Fitting a nanobody to a PucR helix-turn-helix domain

A single phenylalanine stands out among the leucines, alanines and scattered polar residues of this largely helical site. The target is a PucR C-terminal helix-turn-helix domain-containing protein from Mycobacteriales, possibly just one domain of it, and the binder is a 119-residue nanobody. All structures and outcomes here are computed; none comes from an experiment.

Target sequence: MLDTLGPLASDTANDARLRETLRVFLQAGSSYTAAAEKLLLHPNSVRYRVNRAIERRARPIGEDRLEVELALLACKHFQQAVLQAG

Starting nanobody: QVQLVESGGGLVQAGGTLKLSCAASGSDINILMMAWYRQAPGKQRELVASISIDGNTNYADSVKGRFTISKDNAENTLYLRMNSLKPEDTAVYYCKAYLFRGRKIVSYWGQGTQVTVSS

The predicted pose of the binder on its target:
């Protein structure tokens, strides 16, 4: 999990917001518009947060997309058991 | 150790239907994130469909509306139902499973099953 998400796995409100946005985006087939509808955000806000999440992770999402999705689900469901301090 | 064995591939006419199976052992399928990939000759392996632990499914655009991924917990088996098959669907189809091991994600591949769609 830490290796997959890097700093994005941090237990902060900002990283939690970025993780949730990225999770919804990937589950929606990488659609900004579909994710925006589910998140009740403007698509530009989703695009900004997704870009911030990728920067926070420090590498692009490519062949490891499903690993990233699973890691984000783990953060959502197991929270402090898998998150890192700060 | 998770082991995955695919079956159900074969030769089929364009427009036909096949149902691929991926029998899992070494873990309950209900805790696995699973996917089907395929690799056509001379091409890179591509994601075809995925099903997450919470049941969310995704499909490649080229197969949406034609293919359905599903799990059968009683049989511990992942399925890919393929309708309206096209020659472009000809490939080796691979099952892949993802599992947590402690704080890491590990994955396992099946050996693959050949699907050939003739015109």
């Amino acid at each position: 999990m830490l290796d997959t998400l890097g700093p994005l796995a941090s237990d902060t409100a900002n990283d939690a917001r970025l993780r949730e946005t990225l999770r919804v985006f990937l589950q929606a087939g990488s659609s900004y518009t579909a994710a925006a509808e589910k998140l009740l955000l403007h698509p530009n806000s989703v695009r900004y947060r997704v870009n911030r999440a990728i920067e926070r992770r420090a590498r692009p999402i490519g062949e490891d997309r499903l690993e990233v999705e699973l890691a984000l689900l783990a953060c959502k469901h197991f929270q402090q058991a898998v998150l890192q301090a700060g | 150790q998770v082991q995955l064995v695919e079956s159900g591939g074969g030769l089929v006419q364009a427009g036909g239907t096949l149902k691929l199976s991926c029998a899992a052992s070494g873990s309950d399928i209900n805790i696995l994130m699973m996917a089907w990939y395929r690799q056509a000759p001379g091409k890179q392996r591509e994601l075809v469909a995925s099903i997450s632990i919470d049941g969310n499914t995704n499909y490649a655009d080229s197969v949406k509306g034609r293919f359905t991924i599903s799990k059968d917990n009683a049989e511990n088996t992942l399925y890919l139902r393929m309708n309206s098959l096209k020659p472009e669907d000809t490939a080796v189809y691979y099952c892949k499973a993802y599992l947590f091991r402690g704080r890491k994600i590990v994955s396992y591949w099946g050996q693959g099953t050949q699907v050939t769609v003739s015109s």

Numbering runs sequentially along each chain, without an antibody scheme. Every mutation is in the nanobody, and each round is compared with the working design, the best so far. In the starting model, CDR1, CDR2 and CDR3 gather around the target helix bearing Leu66, Glu67 and Leu70.

Q: What's the likely effect of Y98L?

A: Likely no real change. In CDR3, Tyr98 rests against target Leu66 and Glu67. Leucine keeps both and adds Leu70, while other contacts come and go around it. The aromatic ring seems dispensable here, but with no gain, tyrosine stays.

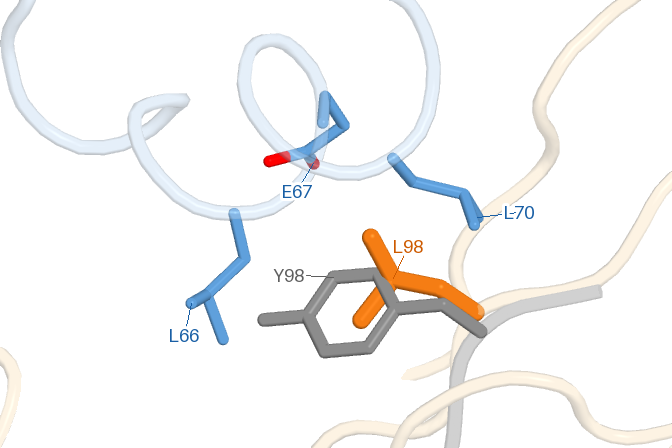
Y98L beside target Leu66, Glu67 and Leu70, with the old side chain gray, the new one orange and target residues blue. These views use one predicted model apiece and draw its polar contacts as dashes; the text follows the consensus of the predictions, so the two can differ.

Q: What does I105S mean for target engagement?

A: Probably weaker engagement. Ile105 in CDR3 lies against target Glu67, Leu70 and Ala71, and the serine variant cannot be placed reliably. A small polar side chain presumably leaves this mostly greasy patch uncovered.

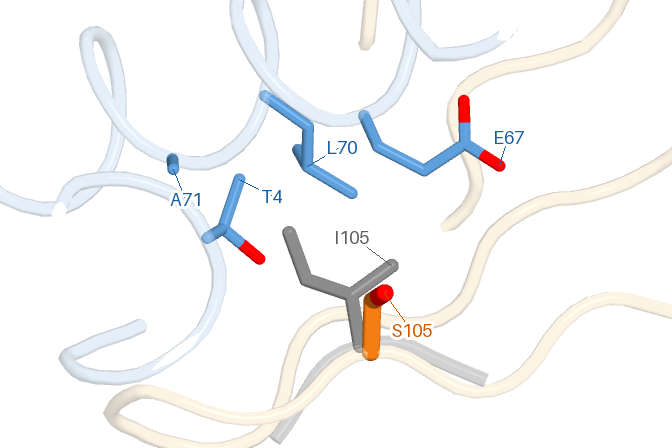
I105S, overlaid on the earlier pose, near target Glu67, Leu70 and Ala71.

Q: Does D54W impair binding?

A: Yes, predicted binding suffers. Asp54 in CDR2 only grazes target Gln27 and Leu73, and tryptophan leaves the binding position uncertain. The large ring may not fit, or the lost charge may matter.

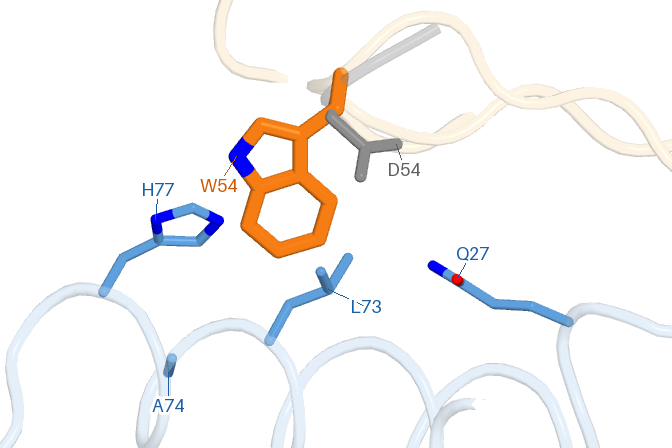
D54W, overlaid on the earlier pose, near target Gln27, Leu73 and His77.

Q: What's the likely effect of R103L?

A: Likely little difference. Arg103 in CDR3 makes a backbone-to-backbone hydrogen bond with target Met1, and leucine preserves it, as that bond needs no particular side chain. The working design keeps arginine.

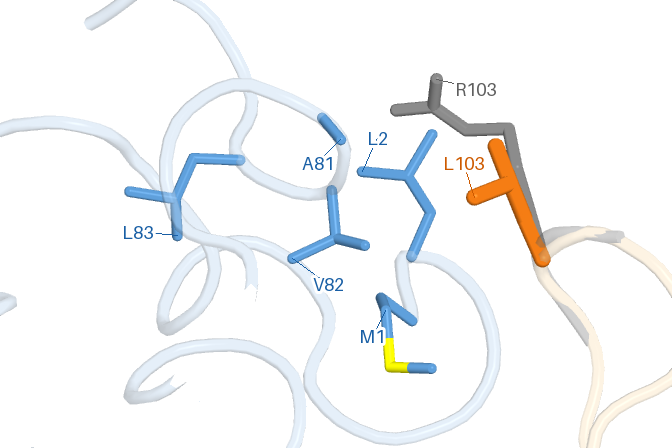
R103L near target Met1, Leu2 and Val82.

Q: How does N58Y/I105V affect engagement?

A: It probably weakens it. Asn58 in CDR2 hydrogen-bonds to the backbone of target Gln27, and Ile105 covers target Leu70 and its neighbours. With a bulky ring at one position and a shorter side chain at the other, no convincing complex emerges. Either could be responsible.

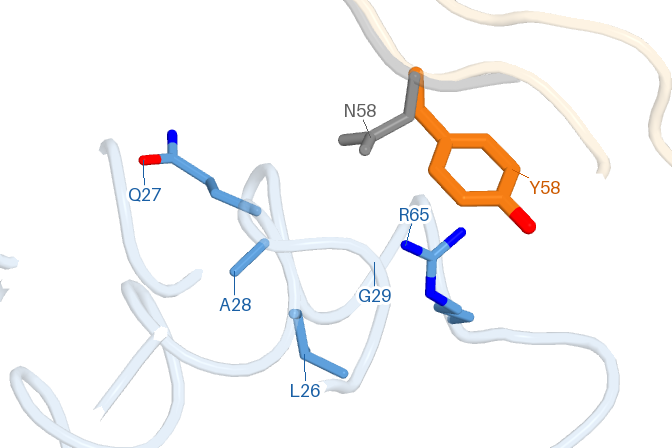
N58Y, overlaid on the earlier pose, near target Leu26, Gln27 and Arg65.

Q: Does R103I impair binding?

A: Yes, binding is predicted to weaken. The variant has no dependable pose in which to check the backbone bond to target Met1. Since leucine is tolerated, losing the charge is an unlikely cause. Isoleucine branches right beside the backbone, which may disturb the loop.

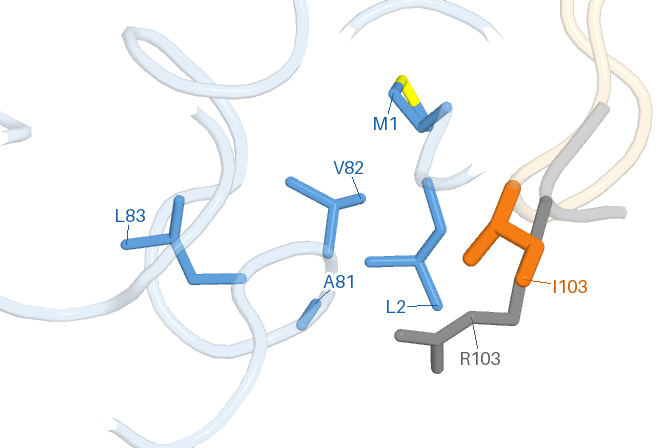
R103I, overlaid on the earlier pose, near target Met1, Leu2 and Val82.

Q: What's the likely effect of A35K/R103V?

A: Likely a loss, with the binding position again unresolved. Ala35 in CDR1 just brushes target Leu66, so lysine may bring a long, charged chain into a hydrophobic spot. Valine at 103, opposite target Met1, shares isoleucine's early branch. The two effects cannot be separated.

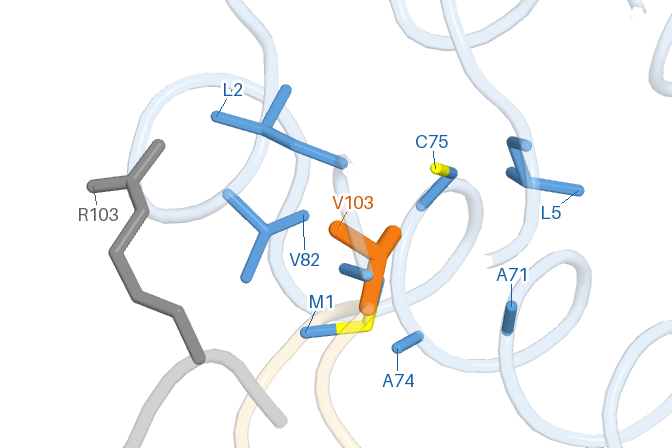
R103V, overlaid on the earlier pose, near target Met1, Leu2 and Val82.

Q: What does L99D/F100Y do to engagement?

A: Probably weakens it. In CDR3, Leu99 skims target Leu70, while Phe100 sits against target Met1, Leu70 and Ala74. The variant finds no trustworthy placement. Both mutations add polarity near a nonpolar surface, a plausible cost, though neither is tested alone.

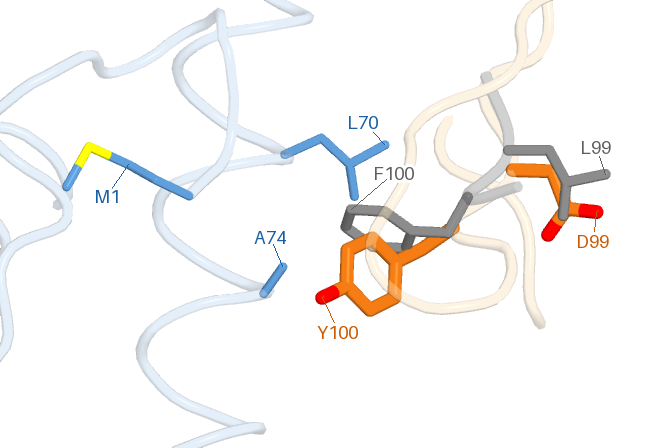
L99D/F100Y near target Met1, Leu70 and Ala74.

Q: Does D28I impair binding?

A: No, predicted binding improves greatly. Neither aspartate nor isoleucine at this CDR1 position holds a lasting contact with the target, yet the whole nanobody shifts. Its Asn30 now meets target Phe78, and its Leu32 meets target Leu70 and Leu73. Binder Leu47 and Ser50 leave target Leu66, and binder Lys96 gives up its salt bridge to target Glu67.

The effect looks indirect, perhaps a change in the preferred shape of CDR1 that lets it cover more hydrophobic surface. D28I enters the working design.

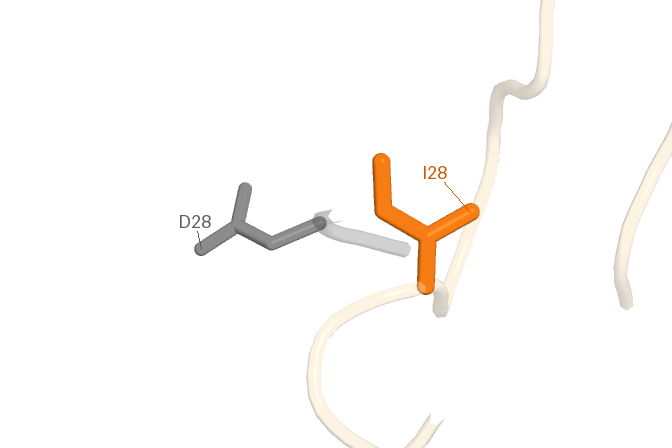
D28I, with the old binder overlaid on the new pose and no target residue close enough to draw.

Q: What's the likely effect of S52N?

A: Likely a gain. Ser52 in CDR2 hardly reaches target Leu73, whereas the longer asparagine settles against it. A salt bridge between binder Asp54 and target Arg23 disappears, but the closer fit apparently outweighs that. S52N is carried forward.

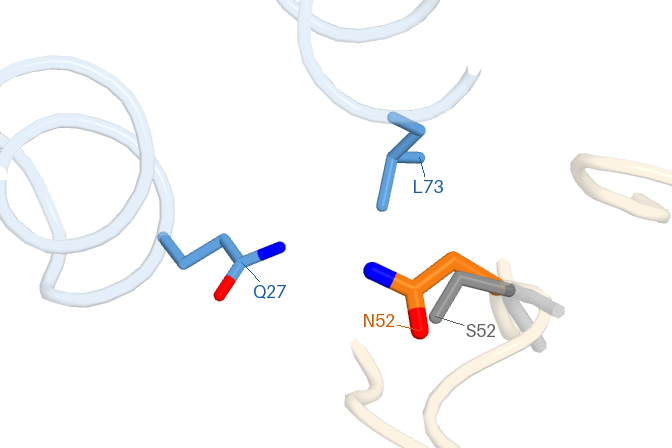
S52N beside target Gln27 and Leu73.

Q: How does I105V affect engagement?

A: Probably very little. In the shifted pose, Ile105 touches target Met1 and Leu70, and valine reaches both. A slightly smaller hydrophobic residue seems sufficient, though this does not settle its role in the earlier pair, tested in the old pose. Isoleucine stays.

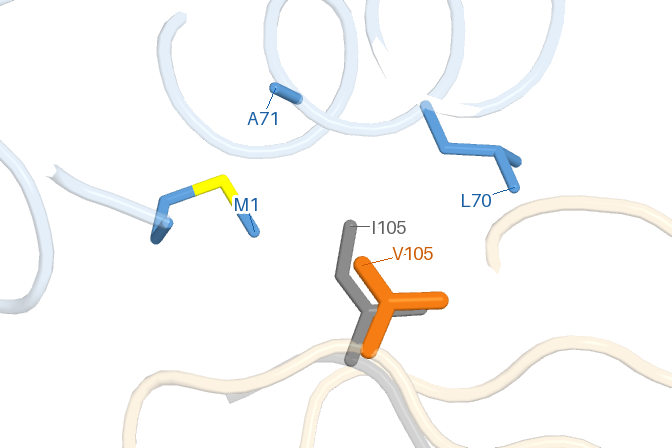
I105V beside target Met1, Leu70 and Ala71.

Q: Does L32F impair binding?

A: Yes, severely, according to the prediction. Leu32 in CDR1 nestles among target Leu70, Leu73, Ala74 and Phe78, and with phenylalanine the complex loses its well-defined arrangement. Both side chains are hydrophobic, so the likely problem is a rigid ring too large for the space.

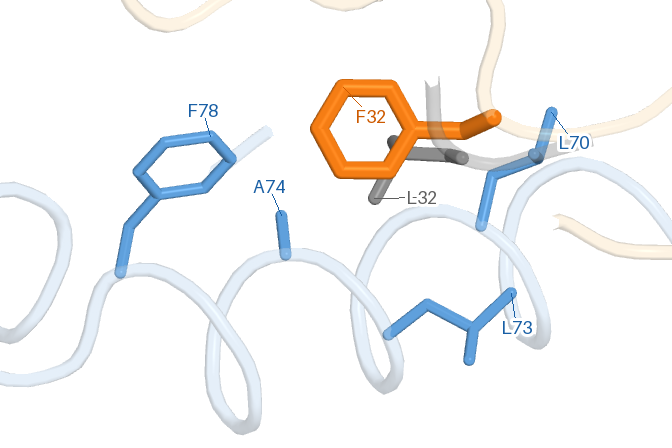
L32F among target Leu70, Leu73, Ala74 and Phe78.

Q: What's the likely effect of N52Y?

A: Likely a loss. Tyrosine keeps asparagine's contact with target Leu73 and adds Leu70, and new contacts appear elsewhere. However, binder Leu32 loses target Leu73, and binder Asp54 loses its salt bridge to target Lys76 and hydrogen bond to His77. The ring seems to displace more valuable interactions than it creates.

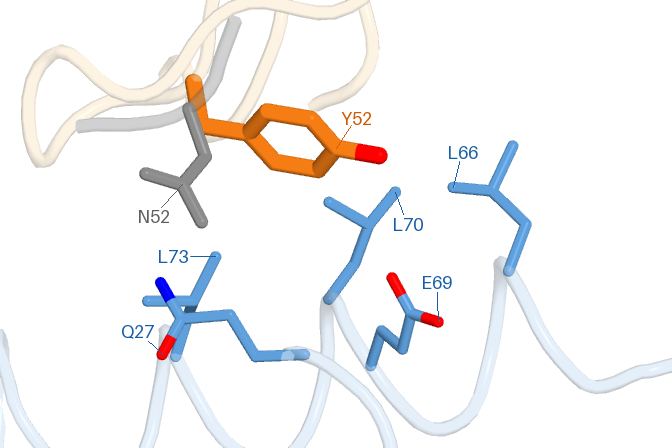
N52Y near target Gln27, Leu70 and Leu73.

Q: What does N58S mean for engagement?

A: Probably no change. Asn58 now sits at the fringe, only glancing off target Gln27, and serine makes no consistent contact. There seems little to lose, and the mutation is not kept.

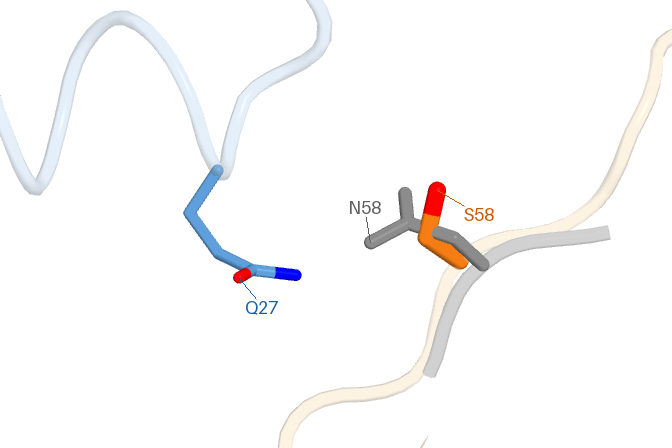
N58S near target Gln27.

Q: Does I29A impair binding?

A: No, predicted binding holds about level. Neither isoleucine nor alanine at this CDR1 position stays in touch with the target. Unlike the change next door at 28, this one has no evident indirect benefit, and Ile29 remains.

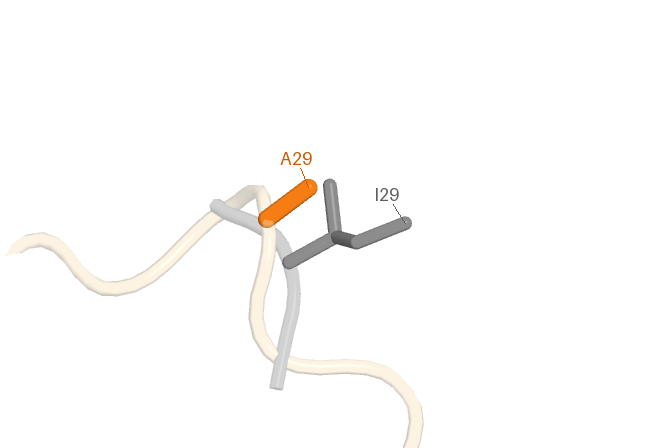
I29A, with no target residue close enough to draw.

Q: What's the likely effect of N56H?

A: Likely no real change. Asn56 in CDR2 hydrogen-bonds to target Gln27, while histidine bonds to that residue's backbone and leans against it. One polar partner apparently serves as well as the other, so asparagine stays.

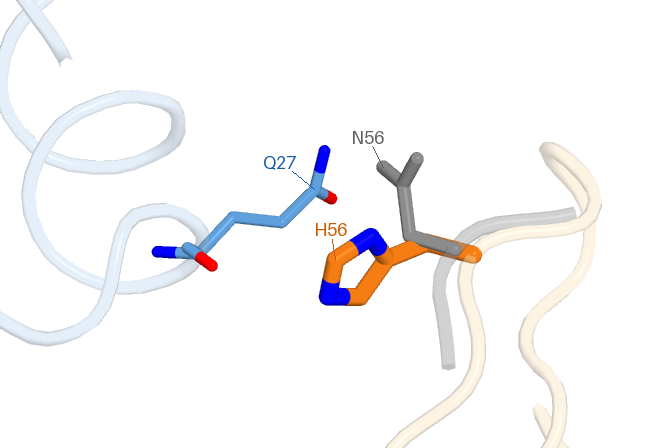
N56H beside target Gln27.

Q: How does D54I affect engagement?

A: It probably weakens it. Aspartate forms a salt bridge with target Lys76 and a hydrogen bond with His77. Isoleucine can make neither and touches target Leu73 instead. Binder Arg103 gains contacts at the target's N-terminus, while binder Phe100 loses target Ala81. The greasy contact seems a poor trade for the polar pairing.

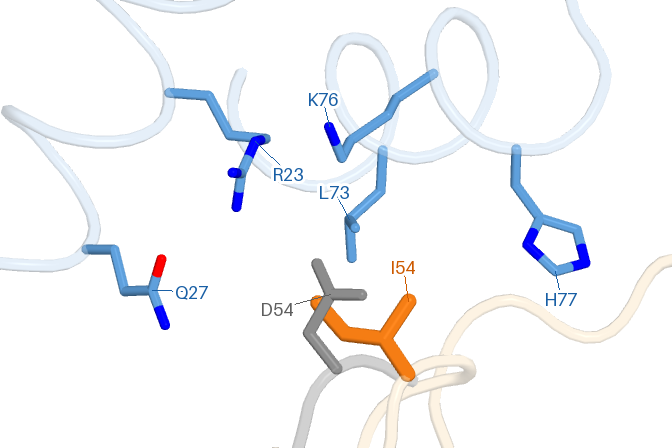
D54I near target Leu73, Lys76 and His77.

Q: Does D54Y/Y98Q impair binding?

A: Yes, the predicted loss is large, and no reliable pose remains. Tyrosine at 54 removes the charge facing target Lys76 and His77, while glutamine at 98 puts a polar amide where a ring covered target Leu66 and Leu70. Both plausibly hurt, but their shares are unknown.

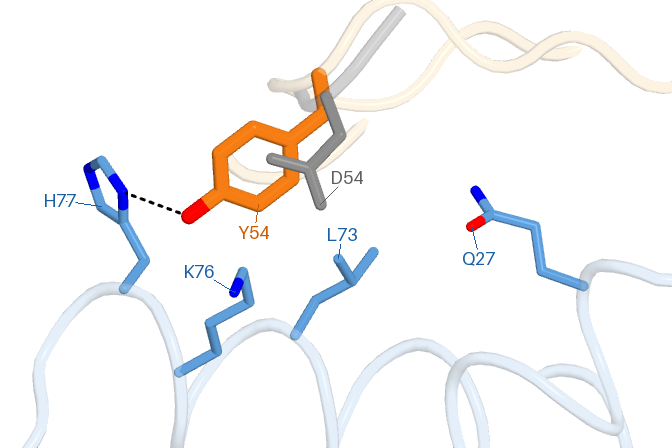
D54Y near target Leu73, Lys76 and His77.

Q: What's the likely effect of M34L/F100L?

A: Likely a gain. Position 34 in CDR1 has no regular target contact with either side chain. Leu100 retains phenylalanine's contacts with target Ala74, Phe78 and Val82 but drops Met1 and Ala81, and binder Ile53 gains target Leu73 and Phe78. A smaller residue at 100 may let the loops settle closer, or Leu34 may adjust the nanobody from within. Both are kept, with no way to divide the credit.

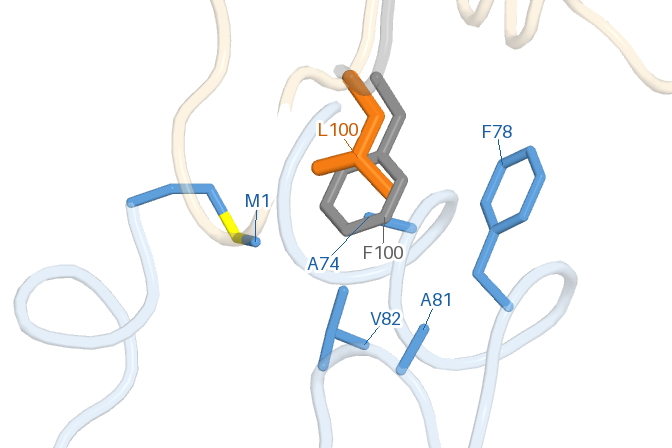
F100L among target Met1, Ala74, Phe78, Ala81 and Val82.

The best design overall is D28I/M34L/S52N/F100L. It is predicted to bind far better than the starting nanobody, and its interface is modelled with confidence.

Final nanobody: QVQLVESGGGLVQAGGTLKLSCAASGSIINILMLAWYRQAPGKQRELVASINIDGNTNYADSVKGRFTISKDNAENTLYLRMNSLKPEDTAVYYCKAYLLRGRKIVSYWGQGTQVTVSS

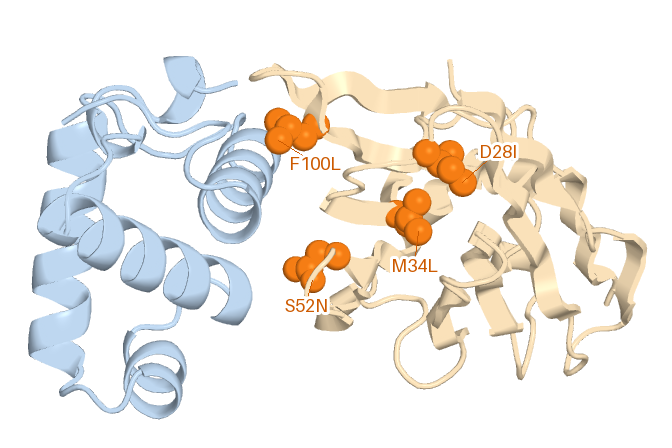
The final complex, with the target pale blue, the nanobody pale orange and side chains that differ from the start as orange spheres.

The predictions favor a binder that covers the target's hydrophobic strip, from Leu66 through Leu70, Leu73 and Ala74 to Phe78 and Val82, with well-fitted nonpolar side chains. Binder Leu32 sits at the centre, flanked by Met33, Ile53 and Leu100. Tyr98 and Ile105 complete the cover, with leucine tolerated at 98 in the starting pose and valine at 105 in the shifted one. Isoleucine at 28 supports the favored pose without any steady contact of its own.

At the polar edge, the models favor Asp54 facing target Lys76 and His77, a compact Asn52 against target Leu73, and asparagine or histidine at 56 beside target Gln27. Binder Arg103 ends up against target Leu2 and Val82, hydrogen-bonding to the backbone of Ala81 and Leu83. Positions 29 and 58 accept smaller residues.

The predictions argue against aromatic rings at 32 and 52, bulky or greasy replacements for Asp54, and, judging from the starting pose, serine at 105 or isoleucine at 103. On this target they favor a close hydrophobic fit that leaves the charged pairing at its rim intact.